# An antibody Fv against a bacterial cytosolic protein

An asparagine in one loop of the target, a bacterial cytosolic protein, lay against the tip of the starting antibody's CDR-H3. The rest of the site mixed acidic side chains with aromatic and aliphatic ones. Every structure and binding outcome here was predicted by computation, and none was measured.

Target sequence: MKPTKVILKDASYLHSKTSITFILKDVVIEEDNKIYYFDTSATFEDQEVKFEFALFDSDMDNLKHMDCDNPVTEIYFIEPDLHFTIIDFNQELLCIYIDFDSGLRHSNMATESGISLRINVAKSDFTKFINELASLH

Starting Fv: VH: EVQLVESGAEVKKPGSSVKVSCKASGGTLDRNAFSWVRQAPGQGLEWMGGINPKLGTTNYAQKFQGRVTITADRSTSTVYMELSGLRSEDTAVYYCARTPISPYYNVFILWGRGTLVTVSS VL: QSVLTQPPSASGTPGQRVTISCSGSSSNIGGNDVYWYQQLPGTAPKLLIYRNSFRMSGVPDRFSGSKSGTSASLAISGLRSEDEADYYCATYDDSLGANVFGGGTKLTVL

Predicted starting complex, target first:
């Protein structure tokens, strides 16, 4: 499998250097499920925080059919490590909180607390990002 | 394809112990957590506890605390559950199940076929 | 006895809608996500619904989950004979420090 990279950059990336990158590392088949393992990098300025995540084929299907009609949209995945909160606060930009749970890989327990990368993006860029991520399926 | 292969059925006397194995065939223990869930004949499902093999951390339901020990051997990709002080009410099918992360989340996607443990005098 | 209460049985005829309830408390359903499992006779359980309302891949859209307050619900519309199975709700209970399953509901398709 070729290394596949899906990136979302902040609308002011040239100044903020804020982005999130998903690199597909492995695909595993378990009965009726496919599991897509990612190395994930959250970057802001000269800082980088790395995480490992898994998305299931069910997650990919839900992303393909996602509907963001509300002022606030929450994207939940099968694994509680990763969560998106999407705020539609003006005509052109989304404010997105990408949440990383602090407990799961360290203490074997999700805490619903941790690091959040806040990123502002054009709606079209976010749609492209979601479609690119879902199309790995 | 990853499969969970459990050890064979066992018949045990009251007061003894049983150790059931669960091998992750075609996979590794490094990315996942594992749980044990039992089902007495004609009864519902009961979570016993789980393990994160990479971290070595375990979690047990209070009902089984002190009687259950869950361990993992990463070199053989095998998870074990040992239940001591067996009673007739411990007669059940014992399932191993794999979670993507923590045994505290009820996300049991991959299951073994189950191991029947019968406790009789 | 489970801290999650389900009716022990439910029934319907083909094409009908059936709803299976799951009643809990603030220490479980009230604060934690609900999962639904289908268990066909002689098989291990299969996850249908995760995180209250999301369907696993391959689960027909006639299956739907919902949660309100301390209760959860699984609805099956367009009932089919292959839906005959045991159904379990499940969640984490903060007070018990454990995953808990409901007592199960045997669904019969008449």
């Amino acid at each position: 499998m070729k290394p596949t990279k899906v990136i979302l950059k902040d609308a002011s990336y040239l100044h903020s250097k804020t982005s999130i990158t998903f690199i597909l590392k492995d695909v595993v088949i378990e009965e009726d499920n496919k599991i897509y393992y990612f190395d994930t990098s959250a970057t802001f300025e000269d800082q980088e925080v790395k995480f490992e995540f898994a998305l299931f084929d069910s997650d990919m299907d839900n992303l393909k059919h996602m509907d963001c009609d509300n002022p606030v949209t929450e994207i939940y995945f099968i694994e509680p490590d990763l969560h998106f909160t999407i705020i539609d606060f003006n005509q052109e930009l989304l404010c997105i909180y990408i949440d990383f749970d602090s407990g799961l890989r360290h203490s074997n327990m999700a805490t619903e607390s941790g690091i959040s990368l806040r990123i502002n993006v054009a709606k079209s860029d976010f749609t492209k990002f979601i479609n690119e991520l879902a199309s790995l399926h | 394809e990853v499969q969970l292969v459990e050890s064979g059925a066992e018949v045990k006397k009251p007061g003894s112990s049983v150790k059931v194995s669960c091998k992750a065939s075609g996979g590794t223990l490094d990315r996942n957590a594992f749980s044990w869930v039992r089902q007495a004949p004609g009864q519902g499902l009961e979570w016993m506890g789980g393990i994160n093999p990479k971290l070595g951390t375990t979690n047990y339901a209070q009902k089984f605390q002190g009687r259950v020990t869950i361990t993992a051997d990463r070199s053989t990709s095998t998870v074990y559950m040992e239940l001591s002080g067996l009673r007739s009410e411990d007669t059940a099918v014992y399932y191993c199940a794999r979670t993507p992360i923590s045994p505290y989340y009820n996300v049991f996607i991959l299951w073994g076929r189950g191991t029947l443990v019968t406790v009789s005098s | 006895q489970s801290v999650l209460t389900q009716p022990p049985s439910a029934s319907g005829t083909p094409g009908q809608r059936v709803t299976i309830s799951c009643s809990g408390s603030s220490s479980n359903i009230g604060g934690n996500d609900v999962y639904w499992y289908q268990q066909l006779p002689g098989t291990a359980p299969k996850l249908l619904i995760y995180r209250n309302s999301f369907r696993m891949s391959g689960v027909p859209d006639r299956f739907s989950g919902s949660k309100s307050g301390t209760s959860a619900s699984l609805a099956i519309s367009g009932l089919r004979s292959e839906d005959e199975a045991d159904y379990y709700c499940a969640t984490y209970d903060d007070s018990l420090g454990a995953n808990v399953f409901g007592g199960g509901t045997k669904l019969t398709v008449l």

Numbering runs sequentially along each chain and follows no antibody scheme. Each candidate carried one swap and was compared with the baseline, the best design up to that point.

## Light-chain framework and CDR-H2

Bearing light-chain Tyr50Ile, the binder was predicted to bind far less strongly. This framework tyrosine had hydrogen-bonded to Asp59 and Asn62 in a target helix while resting against target Ile78. Isoleucine offers neither the hydroxyl nor the reach, which may be why no reliable pose emerged.

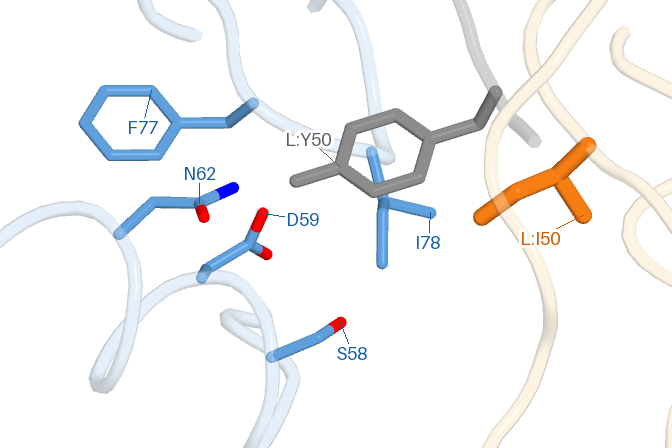
Light-chain Tyr50Ile near target Asp59, Asn62 and Ile78, with the old side chain gray, the new one orange and target residues blue. Here and below, any dashes link polar atoms that lie close in one sampled model; the text goes by what most predictions agree on, which may be fewer bonds.

For the heavy-chain Thr57Ile variant, predicted binding improved. The CDR-H2 threonine had only grazed target Asn108, whereas isoleucine packed against it, so the larger side chain probably filled a small gap. This candidate became the baseline.

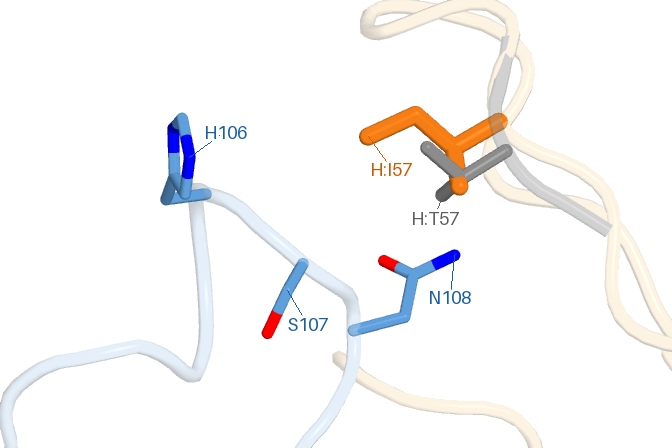
Heavy-chain Thr57Ile beside target His106, Ser107 and Asn108.

## The base of CDR-H3

What heavy-chain Leu110Ile did to modelled binding was reduce it sharply. Leucine had lain against target Glu30 and Glu31, and its isomer could not be placed on the target with confidence. Branching closer to the backbone may have spoiled the fit or disturbed the base of the loop.

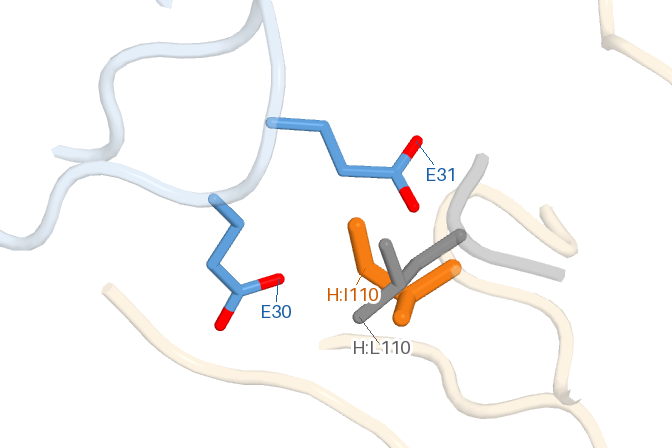
Heavy-chain Leu110Ile with target Glu30 and Glu31.

Heavy-chain Ile109Thr was flagged as probably neutral for affinity. Isoleucine had packed against target Asn33 and Phe56; threonine kept the Phe56 contact and hydrogen-bonded to Asn33 through its own backbone. Heavy-chain Tyr105 gained a bond to the backbone of target Ala110, while heavy-chain Val2 lost touch with target Glu30. These changes seemed to cancel, and the baseline stood.

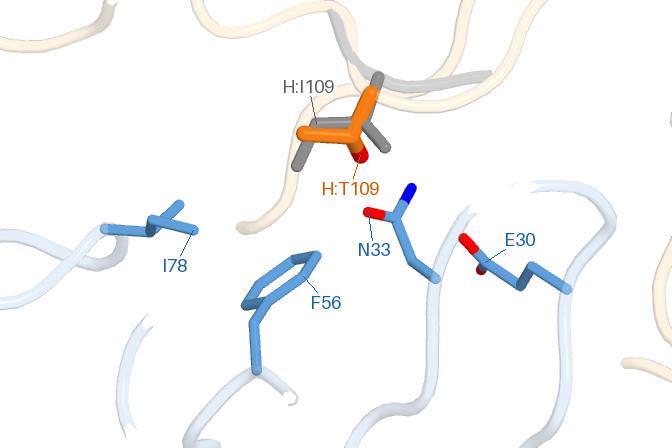
Heavy-chain Ile109Thr among target Glu30, Asn33, Phe56 and Ile78.

## Around the target helix and the Asn108 loop

With light-chain Tyr50His, the binder was expected to bind less strongly. In this baseline the tyrosine bonded to target Asn62 and leaned on target Ile78. Histidine is aromatic and polar but shorter, so it may not have served both partners, and its complex remained uncertain.

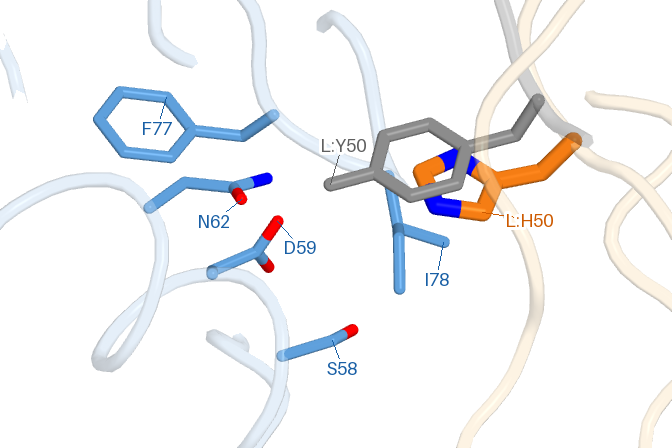
Light-chain Tyr50His near target Asp59, Asn62 and Ile78.

For heavy-chain Asn52Gln, computed binding deteriorated. The CDR-H2 asparagine had hydrogen-bonded to target Asn108, but glutamine found no steady partner and the pose shifted. Heavy-chain Ile57 and Ser102 lost Asn108, and heavy-chain Ile101 lost target Leu104. New contacts with target Tyr37 and Glu52 did not compensate. An extra methylene apparently put the amide out of register.

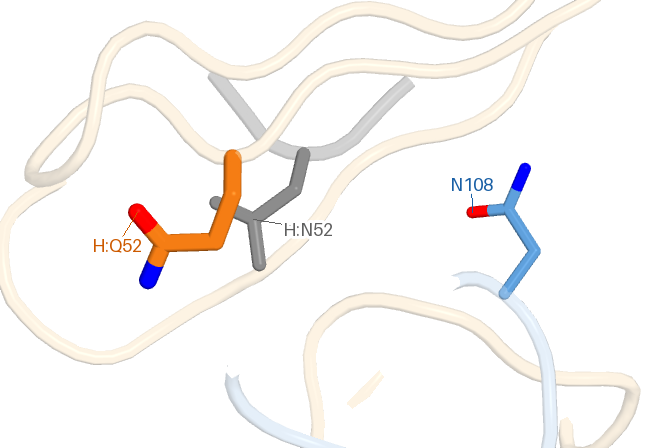
Heavy-chain Asn52Gln and target Asn108.

The predicted effect of heavy-chain Leu55Tyr was to weaken binding. Both side chains lay against target Arg105 from this CDR-H2 position, and heavy-chain Ile57 even picked up target His106. The contacts did not explain the loss.

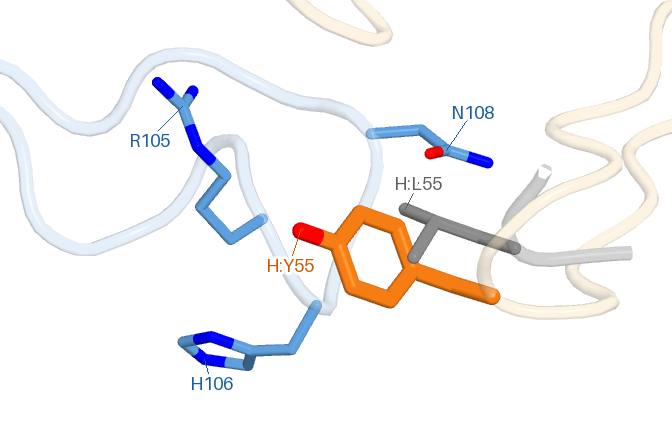
Heavy-chain Leu55Tyr beside target Arg105, His106 and Asn108.

Light-chain Ser57Tyr was flagged for a large predicted loss of affinity. The CDR-L2 serine had nestled against target Ser58, bonding to it through its own backbone and also bonding to target Asp61. No dependable pose was found with tyrosine, whose ring was probably too bulky so close to the helix.

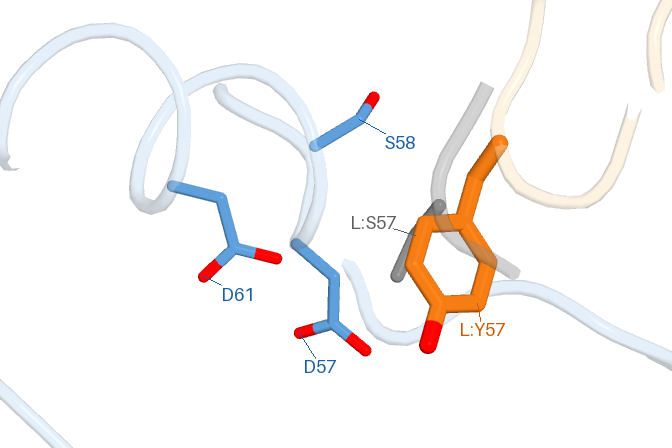
Light-chain Ser57Tyr by target Asp57, Ser58 and Asp61.

Bearing light-chain Tyr50Ile, now alongside heavy-chain Ile57, the binder was again predicted to bind far less strongly. Without the tyrosine that had linked target Asn62 and Ile78, the docking was unresolved. Together with the histidine result, this suggested a need for both the long ring and its polar tip.

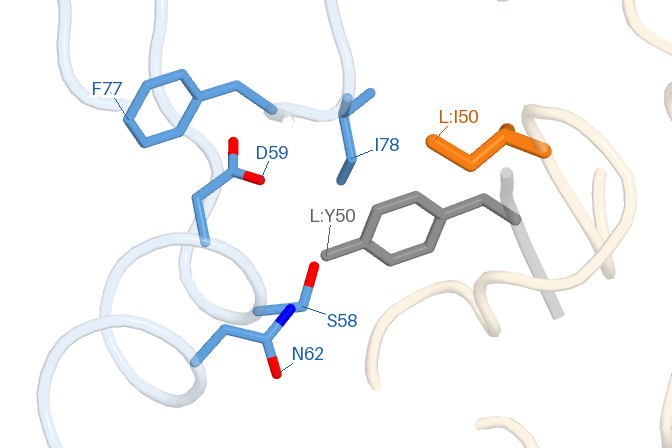
Light-chain Tyr50Ile with target Asn62, Phe77 and Ile78.

## Heavy-chain arginines and the acidic strands

For heavy-chain Arg98Phe, modelled binding deteriorated severely. The arginine, at the start of CDR-H3, had formed a salt bridge with target Glu30. Phenylalanine cannot pair with a carboxylate, a likely reason why this candidate had no convincing pose.

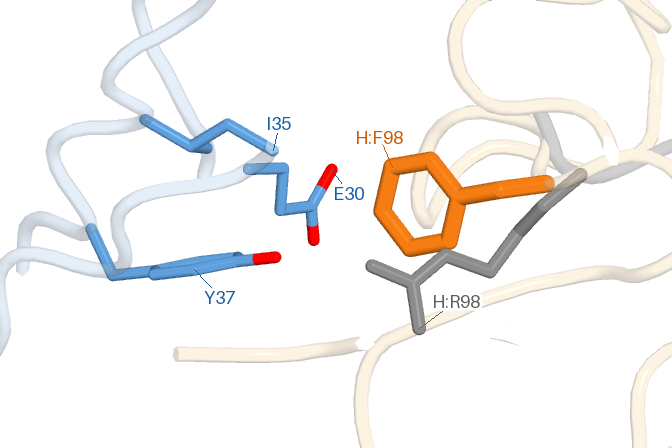
Heavy-chain Arg98Phe near target Glu30, Ile35 and Tyr37.

What heavy-chain Arg31Tyr did to predicted binding was cut it steeply. This CDR-H1 arginine had paired with target Asp26 and lain against target Tyr37. A tyrosine might pack on a ring but brings no positive charge, and the complex could no longer be modelled reliably.

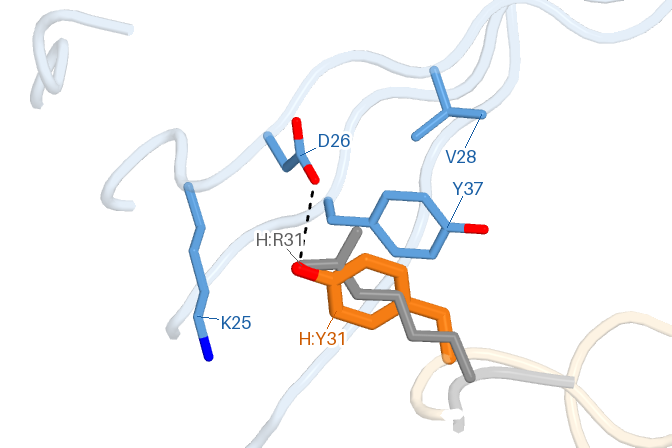
Heavy-chain Arg31Tyr near target Asp26, Val28 and Tyr37.

## CDR-L2

Light-chain Arg55Leu was predicted to make little difference to affinity. This arginine had merely brushed target Ser58 and Asn62, and leucine bonded to Asn62 through its backbone, which needs no particular side chain. Light-chain Met56 gained packing on target Ser58, while heavy-chain Ile57 lost target Asn108. The baseline was kept.

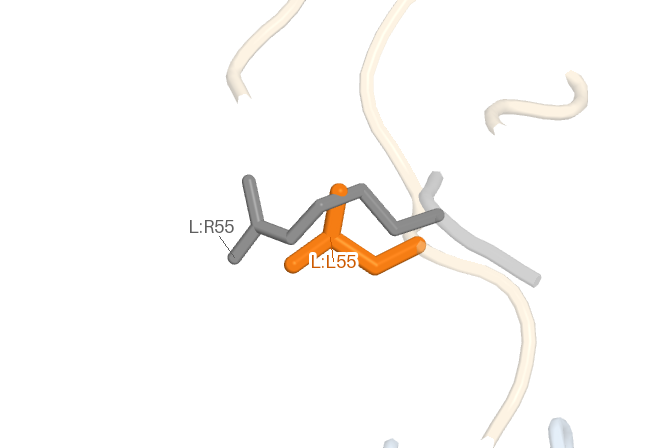
Light-chain Arg55Leu, with no target residue close enough to be drawn.

Carrying light-chain Phe54Tyr, the binder was predicted to bind more strongly. Phenylalanine had packed against target Tyr76. Tyrosine kept that contact, reached target Asn62 and hydrogen-bonded to the Tyr76 backbone, while heavy-chain Leu55 gained a contact with target Asn108. The hydroxyl probably supplied a polar anchor at no cost to ring packing. The swap joined heavy-chain Thr57Ile in the baseline.

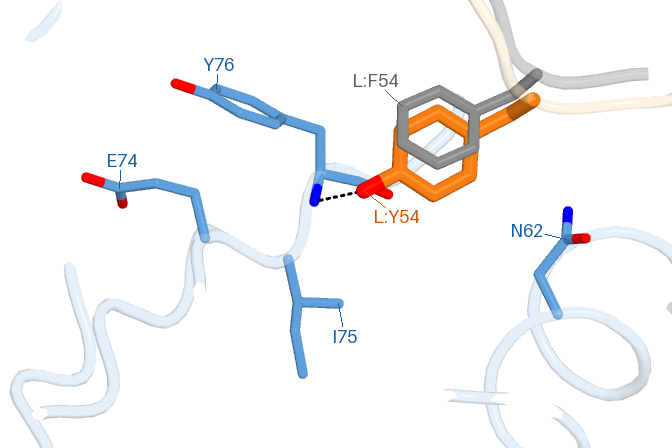
Light-chain Phe54Tyr among target Asn62, Glu74, Ile75 and Tyr76.

## CDR-H2 and the tip of CDR-H3

For heavy-chain Leu55Tyr on this new baseline, computed binding again deteriorated. Leucine now touched target Arg105 and Asn108, and tyrosine kept only Arg105. That could not be the whole reason, since the swap had also fared worse before the Asn108 contact existed. The rigid ring may simply have suited this loop less well.

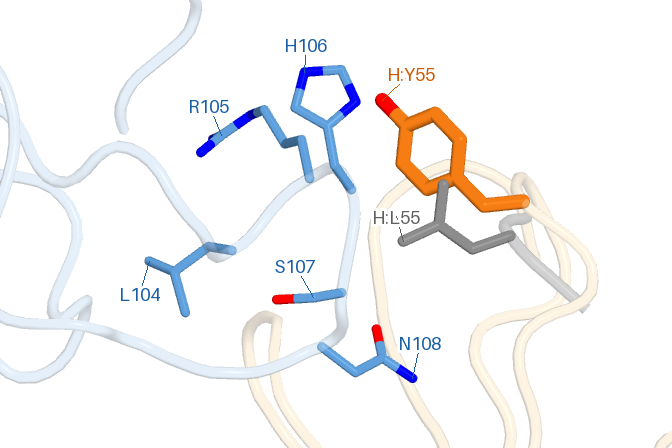
Heavy-chain Leu55Tyr along the target loop from Leu104 to Asn108.

What heavy-chain Ile101Pro did to predicted binding was improve it. Isoleucine had packed against target Glu79 and Leu104. Proline kept Leu104, traded Glu79 for Asn108 and made a backbone-to-backbone hydrogen bond with target Ala110. Its ring may have held CDR-H3 in a shape that matched the target loop.

The neighbours rearranged too. Heavy-chain Asn32 bonded to target Asn108 through its backbone, and heavy-chain Asn52 exchanged packing on Asn108 for a bond to that residue's backbone. There were costs: heavy-chain Leu55 left target Arg105, and heavy-chain Arg31 lost its Asp26 salt bridge and came near the like charge of Arg105. The proline was carried forward.

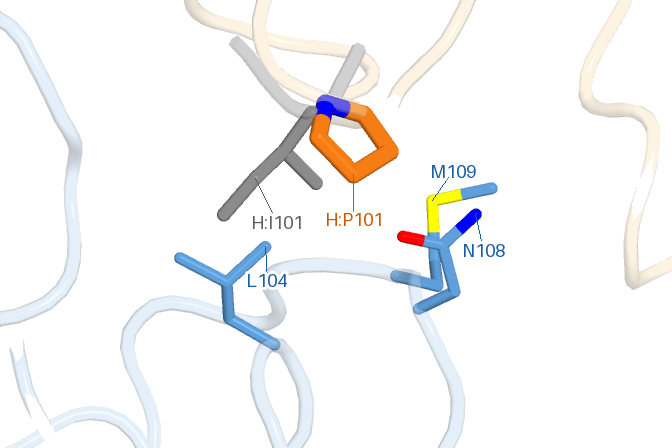
Heavy-chain Ile101Pro with target Leu104, Asn108 and Met109, the old binder laid onto the new pose.

Heavy-chain Tyr105Gln came out as roughly neutral for predicted affinity. Tyrosine had rested on target Pro80, whereas glutamine only skimmed target Glu112, and heavy-chain Tyr104 lost its own Glu112 contact. Those contacts seemed to contribute little, and the baseline did not change.

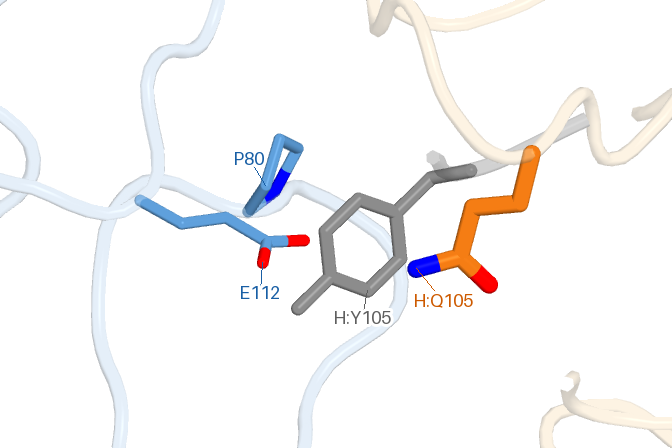
Heavy-chain Tyr105Gln with target Pro80 and Glu112.

Bearing heavy-chain Asn52Leu, the binder was expected to bind less strongly. Asparagine had bonded to both the side chain and the backbone of target Asn108. Leucine packed against target Met109 instead, and heavy-chain Asn32 lost its Asn108 bond too. With the glutamine result, this suggested that the position needed an amide of just the right length.

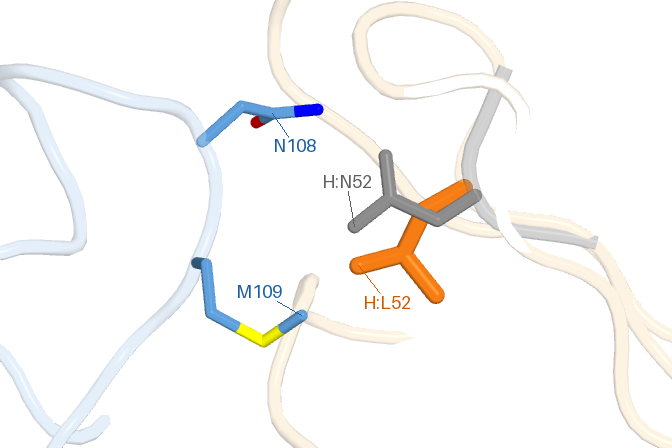
Heavy-chain Asn52Leu beside target Asn108 and Met109.

## What the target wants from a binder

The best design combined heavy-chain Thr57Ile + Ile101Pro with light-chain Phe54Tyr. It had a confidently modelled interface and was predicted to bind far better than the starting Fv.

Final Fv: VH: EVQLVESGAEVKKPGSSVKVSCKASGGTLDRNAFSWVRQAPGQGLEWMGGINPKLGITNYAQKFQGRVTITADRSTSTVYMELSGLRSEDTAVYYCARTPPSPYYNVFILWGRGTLVTVSS VL: QSVLTQPPSASGTPGQRVTISCSGSSSNIGGNDVYWYQQLPGTAPKLLIYRNSYRMSGVPDRFSGSKSGTSASLAISGLRSEDEADYYCATYDDSLGANVFGGGTKLTVL

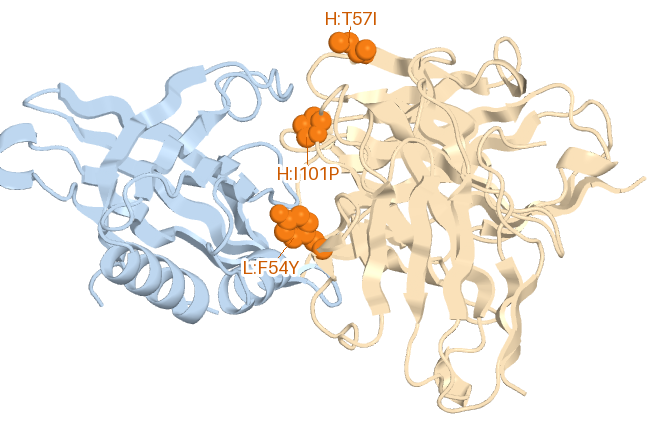
The whole final complex, with the target pale blue, the binder pale orange and the side chains that differ from the start as orange spheres.

At the target's Asn108 loop, the predictions favored a short amide at heavy-chain position 52, proline at 101 and leucine over tyrosine at 55. Heavy-chain Ile57 helped when introduced, although its Asn108 contact did not persist in the final model.

Along the target helix and the Tyr76 to Ile78 stretch, they favored tyrosines at light-chain positions 50 and 54, each able to pack and hydrogen-bond, and a small serine at light-chain 57.

The acidic surface appeared to call for positive charge. In the final model, heavy-chain Arg98 paired with target Glu30 and Glu79, and heavy-chain Arg31 with target Glu52. Nearby, leucine was preferred to isoleucine at heavy-chain 110.

Heavy-chain positions 105 and 109 and light-chain 55 each tolerated the one swap tried. The predictions argued against replacing the salt-bridging arginines with aromatics, shortening light-chain Tyr50, crowding the helix at light-chain 57, or altering the length or polarity of heavy-chain Asn52.